Interviewer: How does an antibody grip a site where a glycine-containing loop offers as much backbone as side chain, flanked by helices carrying acidic and aromatic groups? That is the problem posed by this DUF3168 domain-containing protein from Mycolicibacterium.

The target sequence is: MTVVAPDVEELAKGCTADALAGQGLSWPVKDRTPDPRPARFVKLIVTGGRKGNLRIAQYLVTARVHTPLGEAAECGRVAREIAGALEWASETDSPVARTNVESCARLDDPDLKETAVYQVVVSWLIAIPV

The starting antibody Fv is: VH: QVQLVQSGAEVKKPGSSVKVSCKASGYTFTGYNLHWVRQAPGQGLEWMGWINPYEGETQYNEKFKGRVTITADKSTSTAYMELSSLRSEDTAVYYCARADGGLKYWGQGTTVTVSS VL: DIQMTQSPSSLSASVGDRVTITCKASQNINYYLAWYQQKPGKAPKSLISSRNTLHSGVPSRFSGSGSGTDFTLTISSLQPEDFATYFCQQYINRRWTFGQGTKVEIK

The predicted pose of the binder on its target:
């Protein structure tokens, strides 16, 4: 019987959106830059899916938090909340078995001179039902 | 400074609807979720739901799902809460609130009285 | 939904007393807990977020502690203006819930 893997991208978007809602923020969480581009948003990308065995797979969740340049302190604070929420996913009733925050740091983007960007990278170990 | 100004008191008959407004100022309206909380006389606080005014997404307390509708008008920076099929137990003060790590900014409250 | 249970539902205390109010979550909410103070006829006032972060203007006699499922609000030396009802509230997910409240009264 073929078992369909969880939609890890949707799970990561949900975790990130919950962190923003917990801060009272209405910032969109998207897998590509929205058009028109909002001043404040999170670009979220999930990579990996390499299986360690039939029951586990490893993913890398990358969130890039964007704000106006003058709000860099808030950008960093929100990035740290997102990192914490993605890390917390292993403590919830979810297929996320283990988490590790790999980085949470300012990311200069030479194409976005008026924008502060922080990048969060969290590894997720996903339990796949068999 | 952040301000939330609500519409005035309402007296309604059972079975009717009420729509309470909340005018926001002093911040970027579409950047923050706006919540509705009610308090019946002598009772505690009851979370009703929130709206994300950027995309229009809502979340509702299951108790009110089907009777409550939360909306937002970006052009006037105003949120609305409409409660239908009113009952006497819906008599309460209704608050709008904006989060900042919890519900930091509160409207003055709108008293809704449901009586025959 | 996550249920929040406060204890006690009411208490009587004197000025200068140390007051402790507890809040228990039905599941682990990490540190995503807020405390509110409400006086009769007024909107609630936010005191604490993230279990232990005081909001600006809140006196230092207020403190919060705990994690996971068990949380505490402490008033180290109760003042006349502290007689009010106190609520806890969780915000770990999109569906927020309040405790039932604890009324602090003059003895």
């Amino acid at each position: 019987m073929t078992v369909v893997a969880p939609d890890v991208e949707e799970l990561a978007k949900g975790c990130t959106a919950d962190a923003l809602a917990g801060q009272g923020l209405s910032w969109p969480v998207k897998d590509r830059t929205p058009d028109p581009r909002p001043a404040r948003f999170v670009k979220l990308i999930v990579t990996g899916g390499r299986k360690g065995n039939l029951r586990i797979a490893q993913y890398l969740v990358t969130a890039r938090v964007h704000t106006p340049l003058g709000e860099a302190a808030e950008c960093g604070r929100v990035a740290r909340e997102i990192a914490g929420a993605l890390e917390w996913a292993s403590e919830t009733d979810s297929p996320v078995a283990r988490t590790n925050v790999e980085s949470c740091a300012r990311l200069d983007d030479p194409d976005l001179k008026e924008t502060a960007v922080y990048q969060v990278v969290v590894s997720w170990l996903i339990a796949i039902p068999v | 400074q952040v301000q939330l100004v609500q519409s005035g008191a309402e007296v309604k008959k059972p079975g009717s609807s009420v729509k309470v407004s909340c005018k926001a100022s002093g911040y970027t309206f579409t950047g923050y979720n706006l919540h509705w909380v009610r308090q019946a006389p002598g009772q505690g606080l009851e979370w009703m739901g929130w709206i994300n005014p950027y995309e229009g997404e809502t979340q509702y307390n299951e108790k009110f799902k089907g009777r409550v509708t939360i909306t937002a008008d970006k052009s006037t920076s105003t949120a609305y809460m409409e409660l239908s099929s009113l009952r006497s137990e819906d008599t309460a003060v209704y608050y709008c609130a904006r989060a900042d790590g919890g519900l930091k900014y509160w409207g003055q409250g709108t008293t809704v009285t449901v009586s025959s | 939904d996550i249920q929040m249970t406060q204890s006690p539902s009411s208490l009587s205390a004197s000025v200068g007393d140390r007051v402790t109010i507890t809040c228990k979550a039905s599941q682990n909410i990490n540190y995503y807990l807020a405390w509110y103070q409400q006086k009769p006829g007024k909107a609630p006032k936010s005191l604490i977020s993230s279990r232990n972060t005081l909001h600006s203007g809140v006196p230092s006699r207020f403190s919060g502690s705990g994690s996971g499922t068990d949380f505490t609000l402490t008033i180290s030396s109760l003042q006349p203006e502290d007689f009010a009802t106190y609520f806890c509230q969780q915000y770990i997910n999109r569906r927020w819930t309040f405790g039932q409240g604890t009324k602090v009264e003059i003895k």

Designer: It needs to match both shape and hydrogen bonding. At the start, heavy CDR-H1 lies along target Gly24 to Ser26, while the light chain meets target Asp18, Gly22 and Trp88. Numbering is sequential along each chain. All structures and outcomes here are model predictions, not measurements.

Interviewer: What happens with isoleucine in place of heavy Tyr32?

Designer: Predicted affinity is far lower. The tyrosine rests against target Leu25 and shares a backbone hydrogen bond with Ser26. With isoleucine the complex cannot be placed reliably, so it is only an inference that the ring's shape matters.

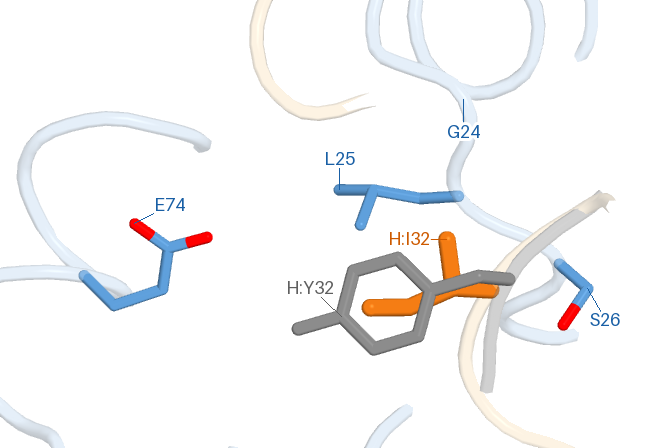
Isoleucine in place of heavy Tyr32 near target Gly24, Leu25, Ser26 and Glu74, with the old side chain gray, the new one orange and target residues blue. These views use one predicted model apiece and draw its polar contacts as dashes; some don't hold up in repeat predictions, and the text doesn't count them.

Interviewer: And asparagine in place of heavy Ala99?

Designer: That also gives much lower predicted affinity. This CDR-H3 alanine only grazes target Gln23 and Gly24. No trustworthy arrangement emerges for asparagine, but there may be little room for a larger, polar group.

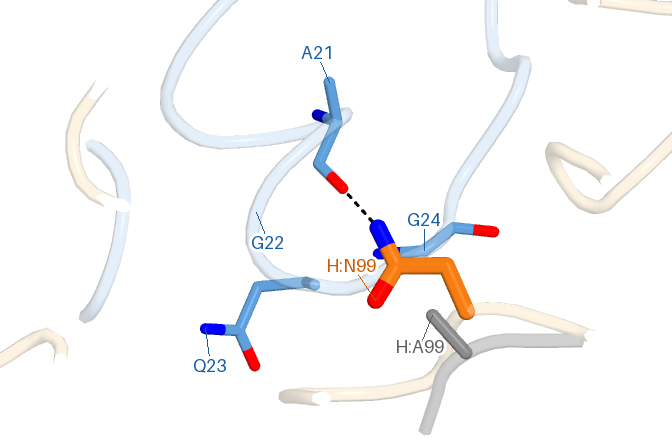
Asparagine in place of heavy Ala99, with target Ala21 to Gly24.

Interviewer: What about leucine in place of heavy Asn33?

Designer: Predicted affinity is higher, and this becomes the parent sequence. Leucine keeps the backbone-to-backbone bond with target Gly24 and trades asparagine's hydrogen bonds to Ser26 for nonpolar contact with Ala21 and Ser26. Heavy Thr30, Gly31 and Asn52 gain hydrogen bonds to Ser26, which may make up for those lost.

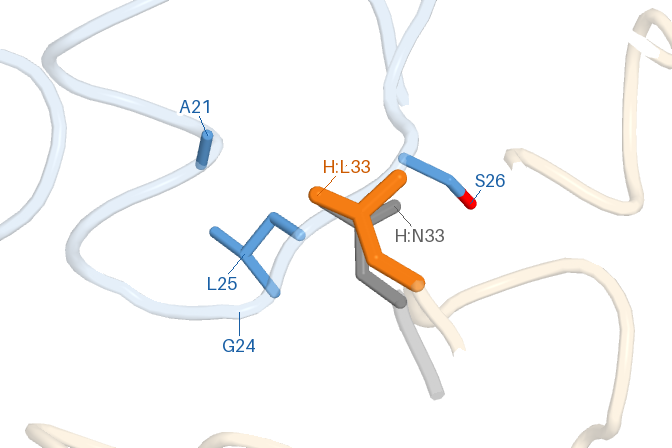
Leucine in place of heavy Asn33, with target Ala21, Gly24, Leu25 and Ser26.

Interviewer: How does a design fare with asparagine in place of light Tyr91 and glycine in place of light Asn93?

Designer: The pair yields higher predicted affinity, and both are carried forward. In CDR-L3, Tyr91 leans on target Gly22, whereas asparagine hydrogen-bonds to its backbone. Position 93 makes only glancing contact either way. Elsewhere, light Tyr32 gains a hydrogen bond to target Glu81, heavy Gly31 gains one to Trp27, and heavy Leu33 settles against Gly24. Heavy Asn52 loses its bond to Ser26, and light Arg94 leaves Ala17. This design alone cannot divide the credit.

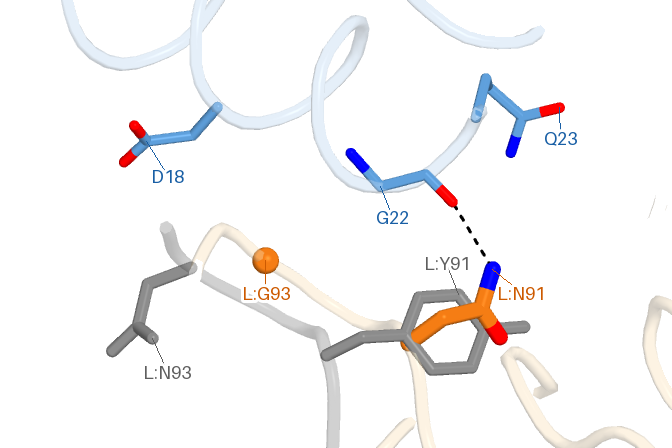
Asparagine in place of light Tyr91 and glycine in place of light Asn93, with target Asp18, Gly22 and Gln23.

Interviewer: What does valine in place of heavy Leu33 do?

Designer: It leaves predicted affinity far lower. Leucine by now spans target Ala21, Gly24, Leu25 and Ser26. Valine keeps the backbone bond but nestles against only Ala21 and Ser26, and light Tyr32 loses its bond to Glu81. A short side chain branching beside the backbone may fit this spot poorly.

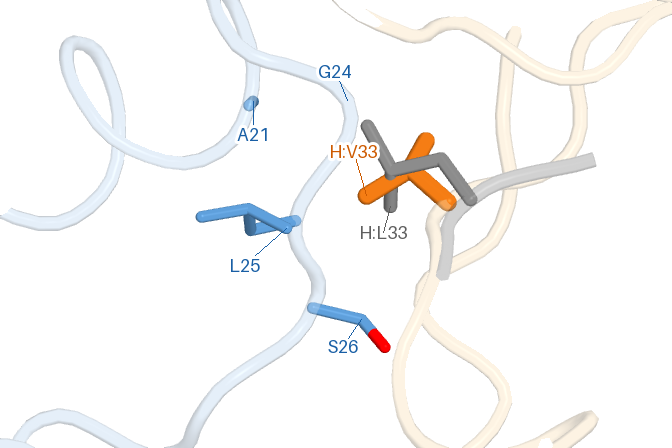
Valine in place of heavy Leu33, with target Ala21, Gly24, Leu25 and Ser26.

Interviewer: And leucine in place of heavy Gly31?

Designer: Predicted affinity is sharply lower. Glycine's backbone bonds to target Ser26 and Trp27. Leucine retains the Ser26 bonds and reaches Arg40, but loses the Trp27 bond. Its bulk probably disturbs the close approach of the two loops.

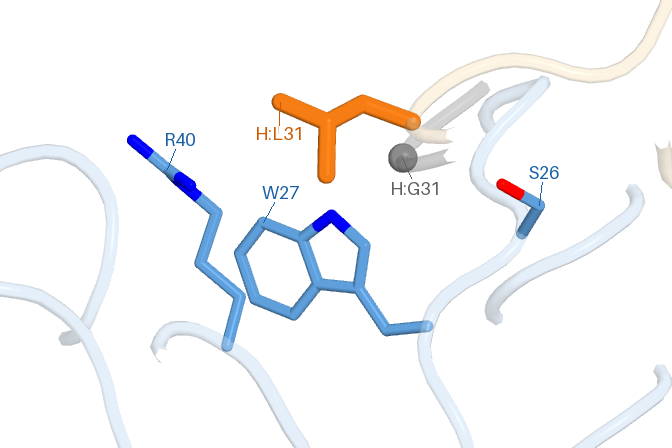
Leucine in place of heavy Gly31, with target Ser26, Trp27 and Arg40.

Interviewer: Suppose we have glutamine in place of heavy Leu33 and threonine in place of light Ile92?

Designer: Together they give lower predicted affinity. Glutamine keeps its hold on target Gly24 and adds hydrogen bonds with Ala21 and Ser26, but loses leucine's broad nonpolar contact. Light position 92 goes from brushing target Trp88 to brushing Gly22. Heavy Ala99 and light Trp96 also close on Gly24, so new contacts need not mean improvement. Either change could be responsible.

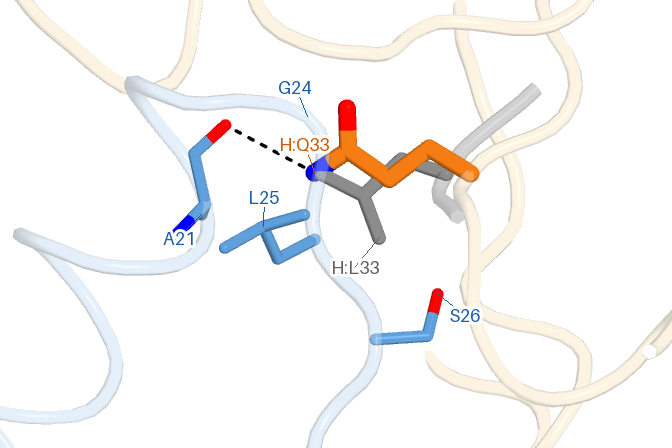
Glutamine in place of heavy Leu33, with target Ala21, Gly24, Leu25 and Ser26.

Interviewer: What about restoring tyrosine in place of light Asn91?

Designer: Predicted affinity is lower. The hydrogen bond to the backbone of target Gly22 gives way to simple contact with the ring. Since light Gly93 stays, this isolates a benefit from Asn91, plausibly because a small amide suits exposed backbone.

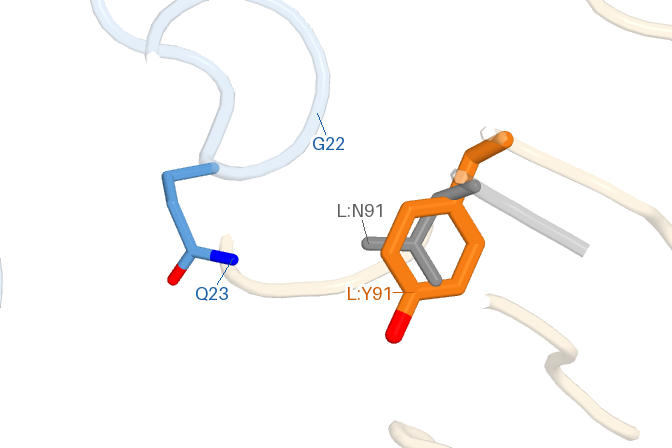
Tyrosine in place of light Asn91, with target Gly22 and Gln23.

Interviewer: And alanine in place of heavy Gly31?

Designer: This change brings higher predicted affinity and joins the parent sequence. The backbone bonds to target Ser26 and Trp27 are unchanged, so the contacts do not explain it. A methyl group might restrain the loop without the crowding suspected for leucine.

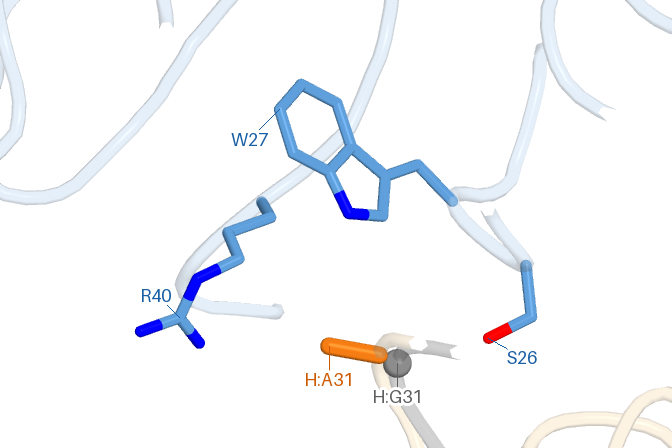
Alanine in place of heavy Gly31, with target Ser26, Trp27 and Arg40.

Interviewer: What follows from aspartate in place of both heavy Leu33 and heavy Asn52?

Designer: Far lower predicted affinity. Both original residues lie against target Ser26. The aspartates instead form salt bridges in a shifted pose, heavy Asp33 with target Arg32 and heavy Asp52 with target Lys43. Heavy Thr30 and Ala31 lose their bonds to Ser26. Two charges seem ill-suited to this neutral stretch, though their effects cannot be separated.

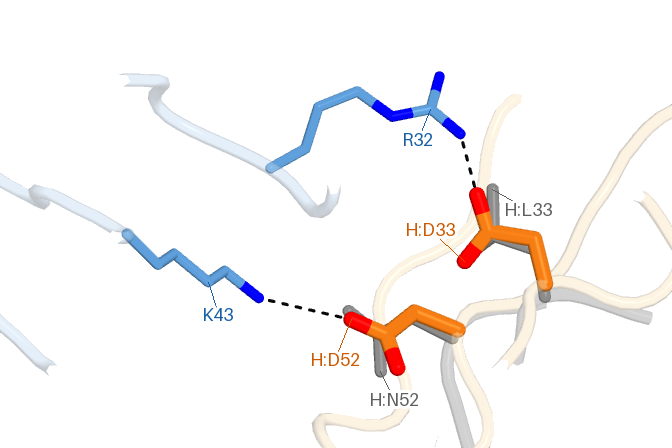
Aspartate in place of heavy Leu33 and Asn52, with target Arg32 and Lys43 and the old binder laid onto the new pose.

Interviewer: How about valine in place of light Tyr32?

Designer: Here predicted affinity is lower. The CDR-L1 tyrosine hydrogen-bonds to Glu81 on a target helix. Valine, short and nonpolar, makes no lasting contact, suggesting that this position needs reach and a polar tip.

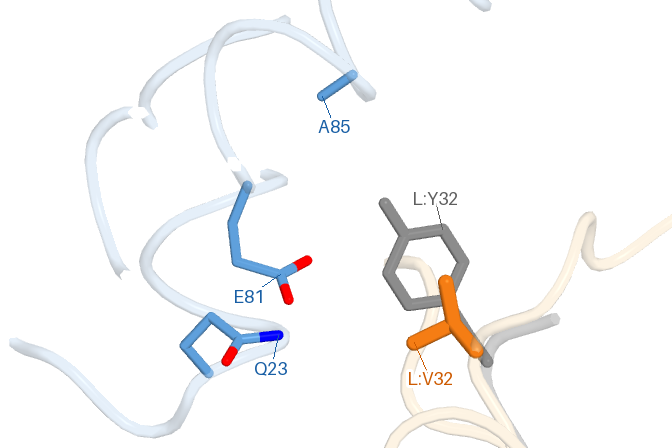
Valine in place of light Tyr32, with target Gln23, Glu81 and Ala85.

Interviewer: What about histidine in place of heavy Trp50, with alanine in place of heavy Glu55?

Designer: The design has lower predicted affinity. In CDR-H2, Trp50 skims target Ala21 and Glu55 forms a salt bridge with Lys30. Neither replacement stays in touch with the target, although light Arg94 gains contact with Ala21. The lost charge pair is a plausible cause, but the smaller ring could matter too.

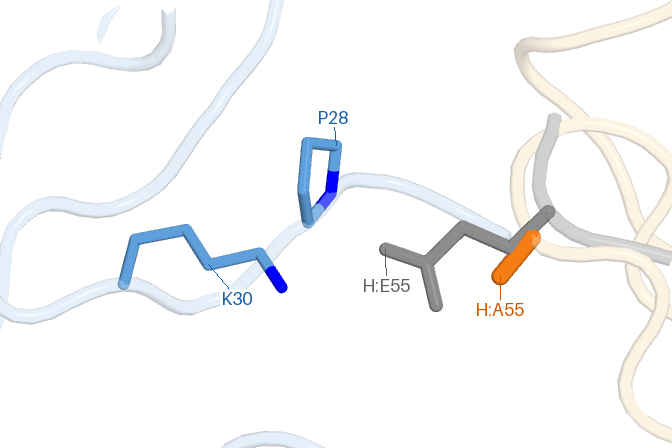
Alanine in place of heavy Glu55, with target Pro28 and Lys30.

Interviewer: And returning to asparagine in place of heavy Leu33?

Designer: Predicted affinity is about the same, and the parent sequence keeps leucine. Asparagine holds target Gly24 and recovers its hydrogen bonds to Ser26, while heavy Trp50 moves against Ala21 and light Ile92 against Trp88. These may offset the lost leucine contacts. Leucine's earlier advantage apparently depends on the surrounding sequence.

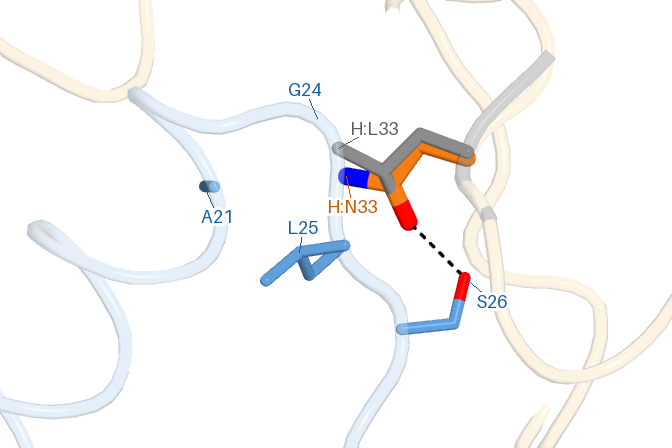
Asparagine in place of heavy Leu33, with target Ala21, Gly24, Leu25 and Ser26.

Interviewer: With heavy Ala31 present, what does valine in place of heavy Leu33 do?

Designer: Once again, predicted affinity is much lower. Valine keeps the backbone bond and touches target Gly24 and Ser26, but misses Ala21 and Leu25. Since polar asparagine is tolerated, shape looks more important than hydrophobicity: leucine and asparagine both branch one carbon farther out than valine.

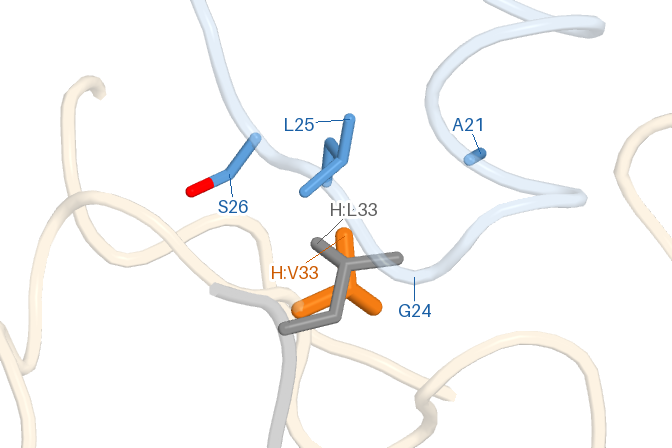
Valine in place of heavy Leu33, with target Ala21, Gly24, Leu25 and Ser26.

Interviewer: What about tryptophan in place of heavy Ala31 and serine in place of heavy Tyr32?

Designer: Predicted affinity ends up far lower. The original pair bonds to target Ser26 and Trp27 and covers Leu25, but the new design has no dependable binding geometry. Added bulk at 31 and a lost ring at 32 each echo earlier results, so neither can be singled out.

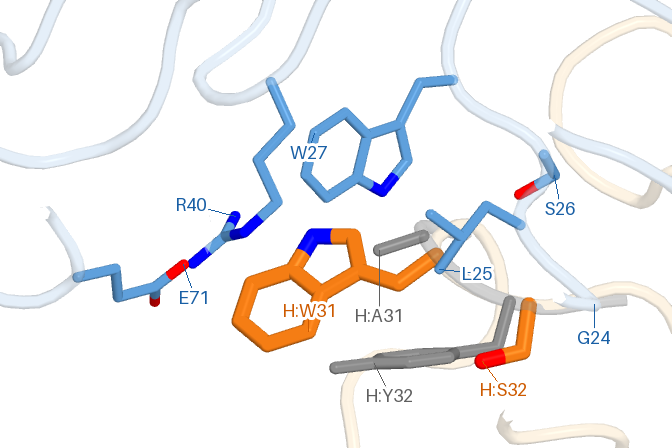
Tryptophan in place of heavy Ala31 and serine in place of heavy Tyr32, with target Gly24 to Trp27, Arg40 and Glu71.

Interviewer: And lysine in place of light Tyr32?

Designer: Predicted affinity is essentially unchanged, so tyrosine stays. A salt bridge to target Glu81 replaces the hydrogen bond. Either long, polar-tipped side chain appears to serve.

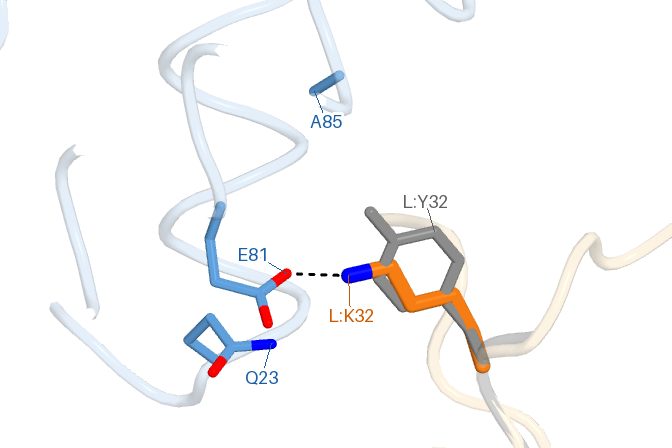
Lysine in place of light Tyr32, with target Gln23, Glu81 and Ala85.

Interviewer: Which design is best overall?

Designer: The one carrying heavy Ala31 and Leu33 with light Asn91 and Gly93. Its predicted affinity is far higher than at the start, and its interface is confidently modelled.

Its sequence is: VH: QVQLVQSGAEVKKPGSSVKVSCKASGYTFTAYLLHWVRQAPGQGLEWMGWINPYEGETQYNEKFKGRVTITADKSTSTAYMELSSLRSEDTAVYYCARADGGLKYWGQGTTVTVSS VL: DIQMTQSPSSLSASVGDRVTITCKASQNINYYLAWYQQKPGKAPKSLISSRNTLHSGVPSRFSGSGSGTDFTLTISSLQPEDFATYFCQQNIGRRWTFGQGTKVEIK

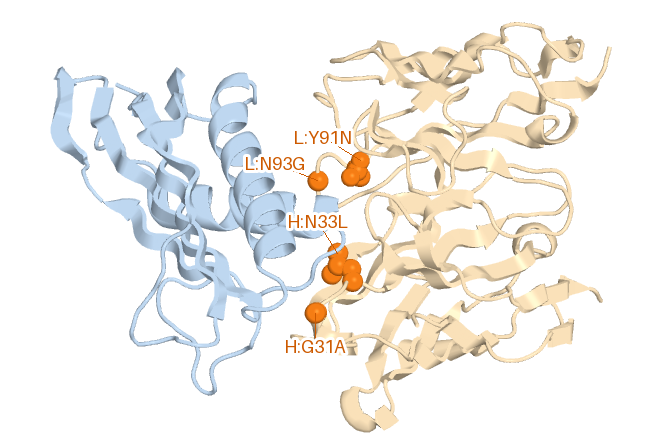
The whole final complex, with the target pale blue, the binder pale orange and side chains that differ from the start as orange spheres.

Interviewer: So what does this target want from a binder?

Designer: The predictions favor heavy residues 30 to 33 hydrogen-bonded closely along target Gly24 to Trp27, with a small alanine at 31, tyrosine at 32 over Leu25, and leucine or, in the final setting, asparagine at 33. In the light chain they favor asparagine at 91 for the Gly22 backbone, and tyrosine or lysine at 32 for Glu81.

The modelled interface also pairs heavy Glu55 with target Lys30 and light Arg94 with Asp18. Heavy Tyr54 covers Pro28 and Pro38, and light Asn28 and Asn30 meet Trp88, though none of these five is tested alone.

The predictions disfavor bulk at heavy 31, isoleucine at heavy 32, valine at heavy 33 or light 32, asparagine in place of heavy Ala99, and paired acids at heavy 33 and 52.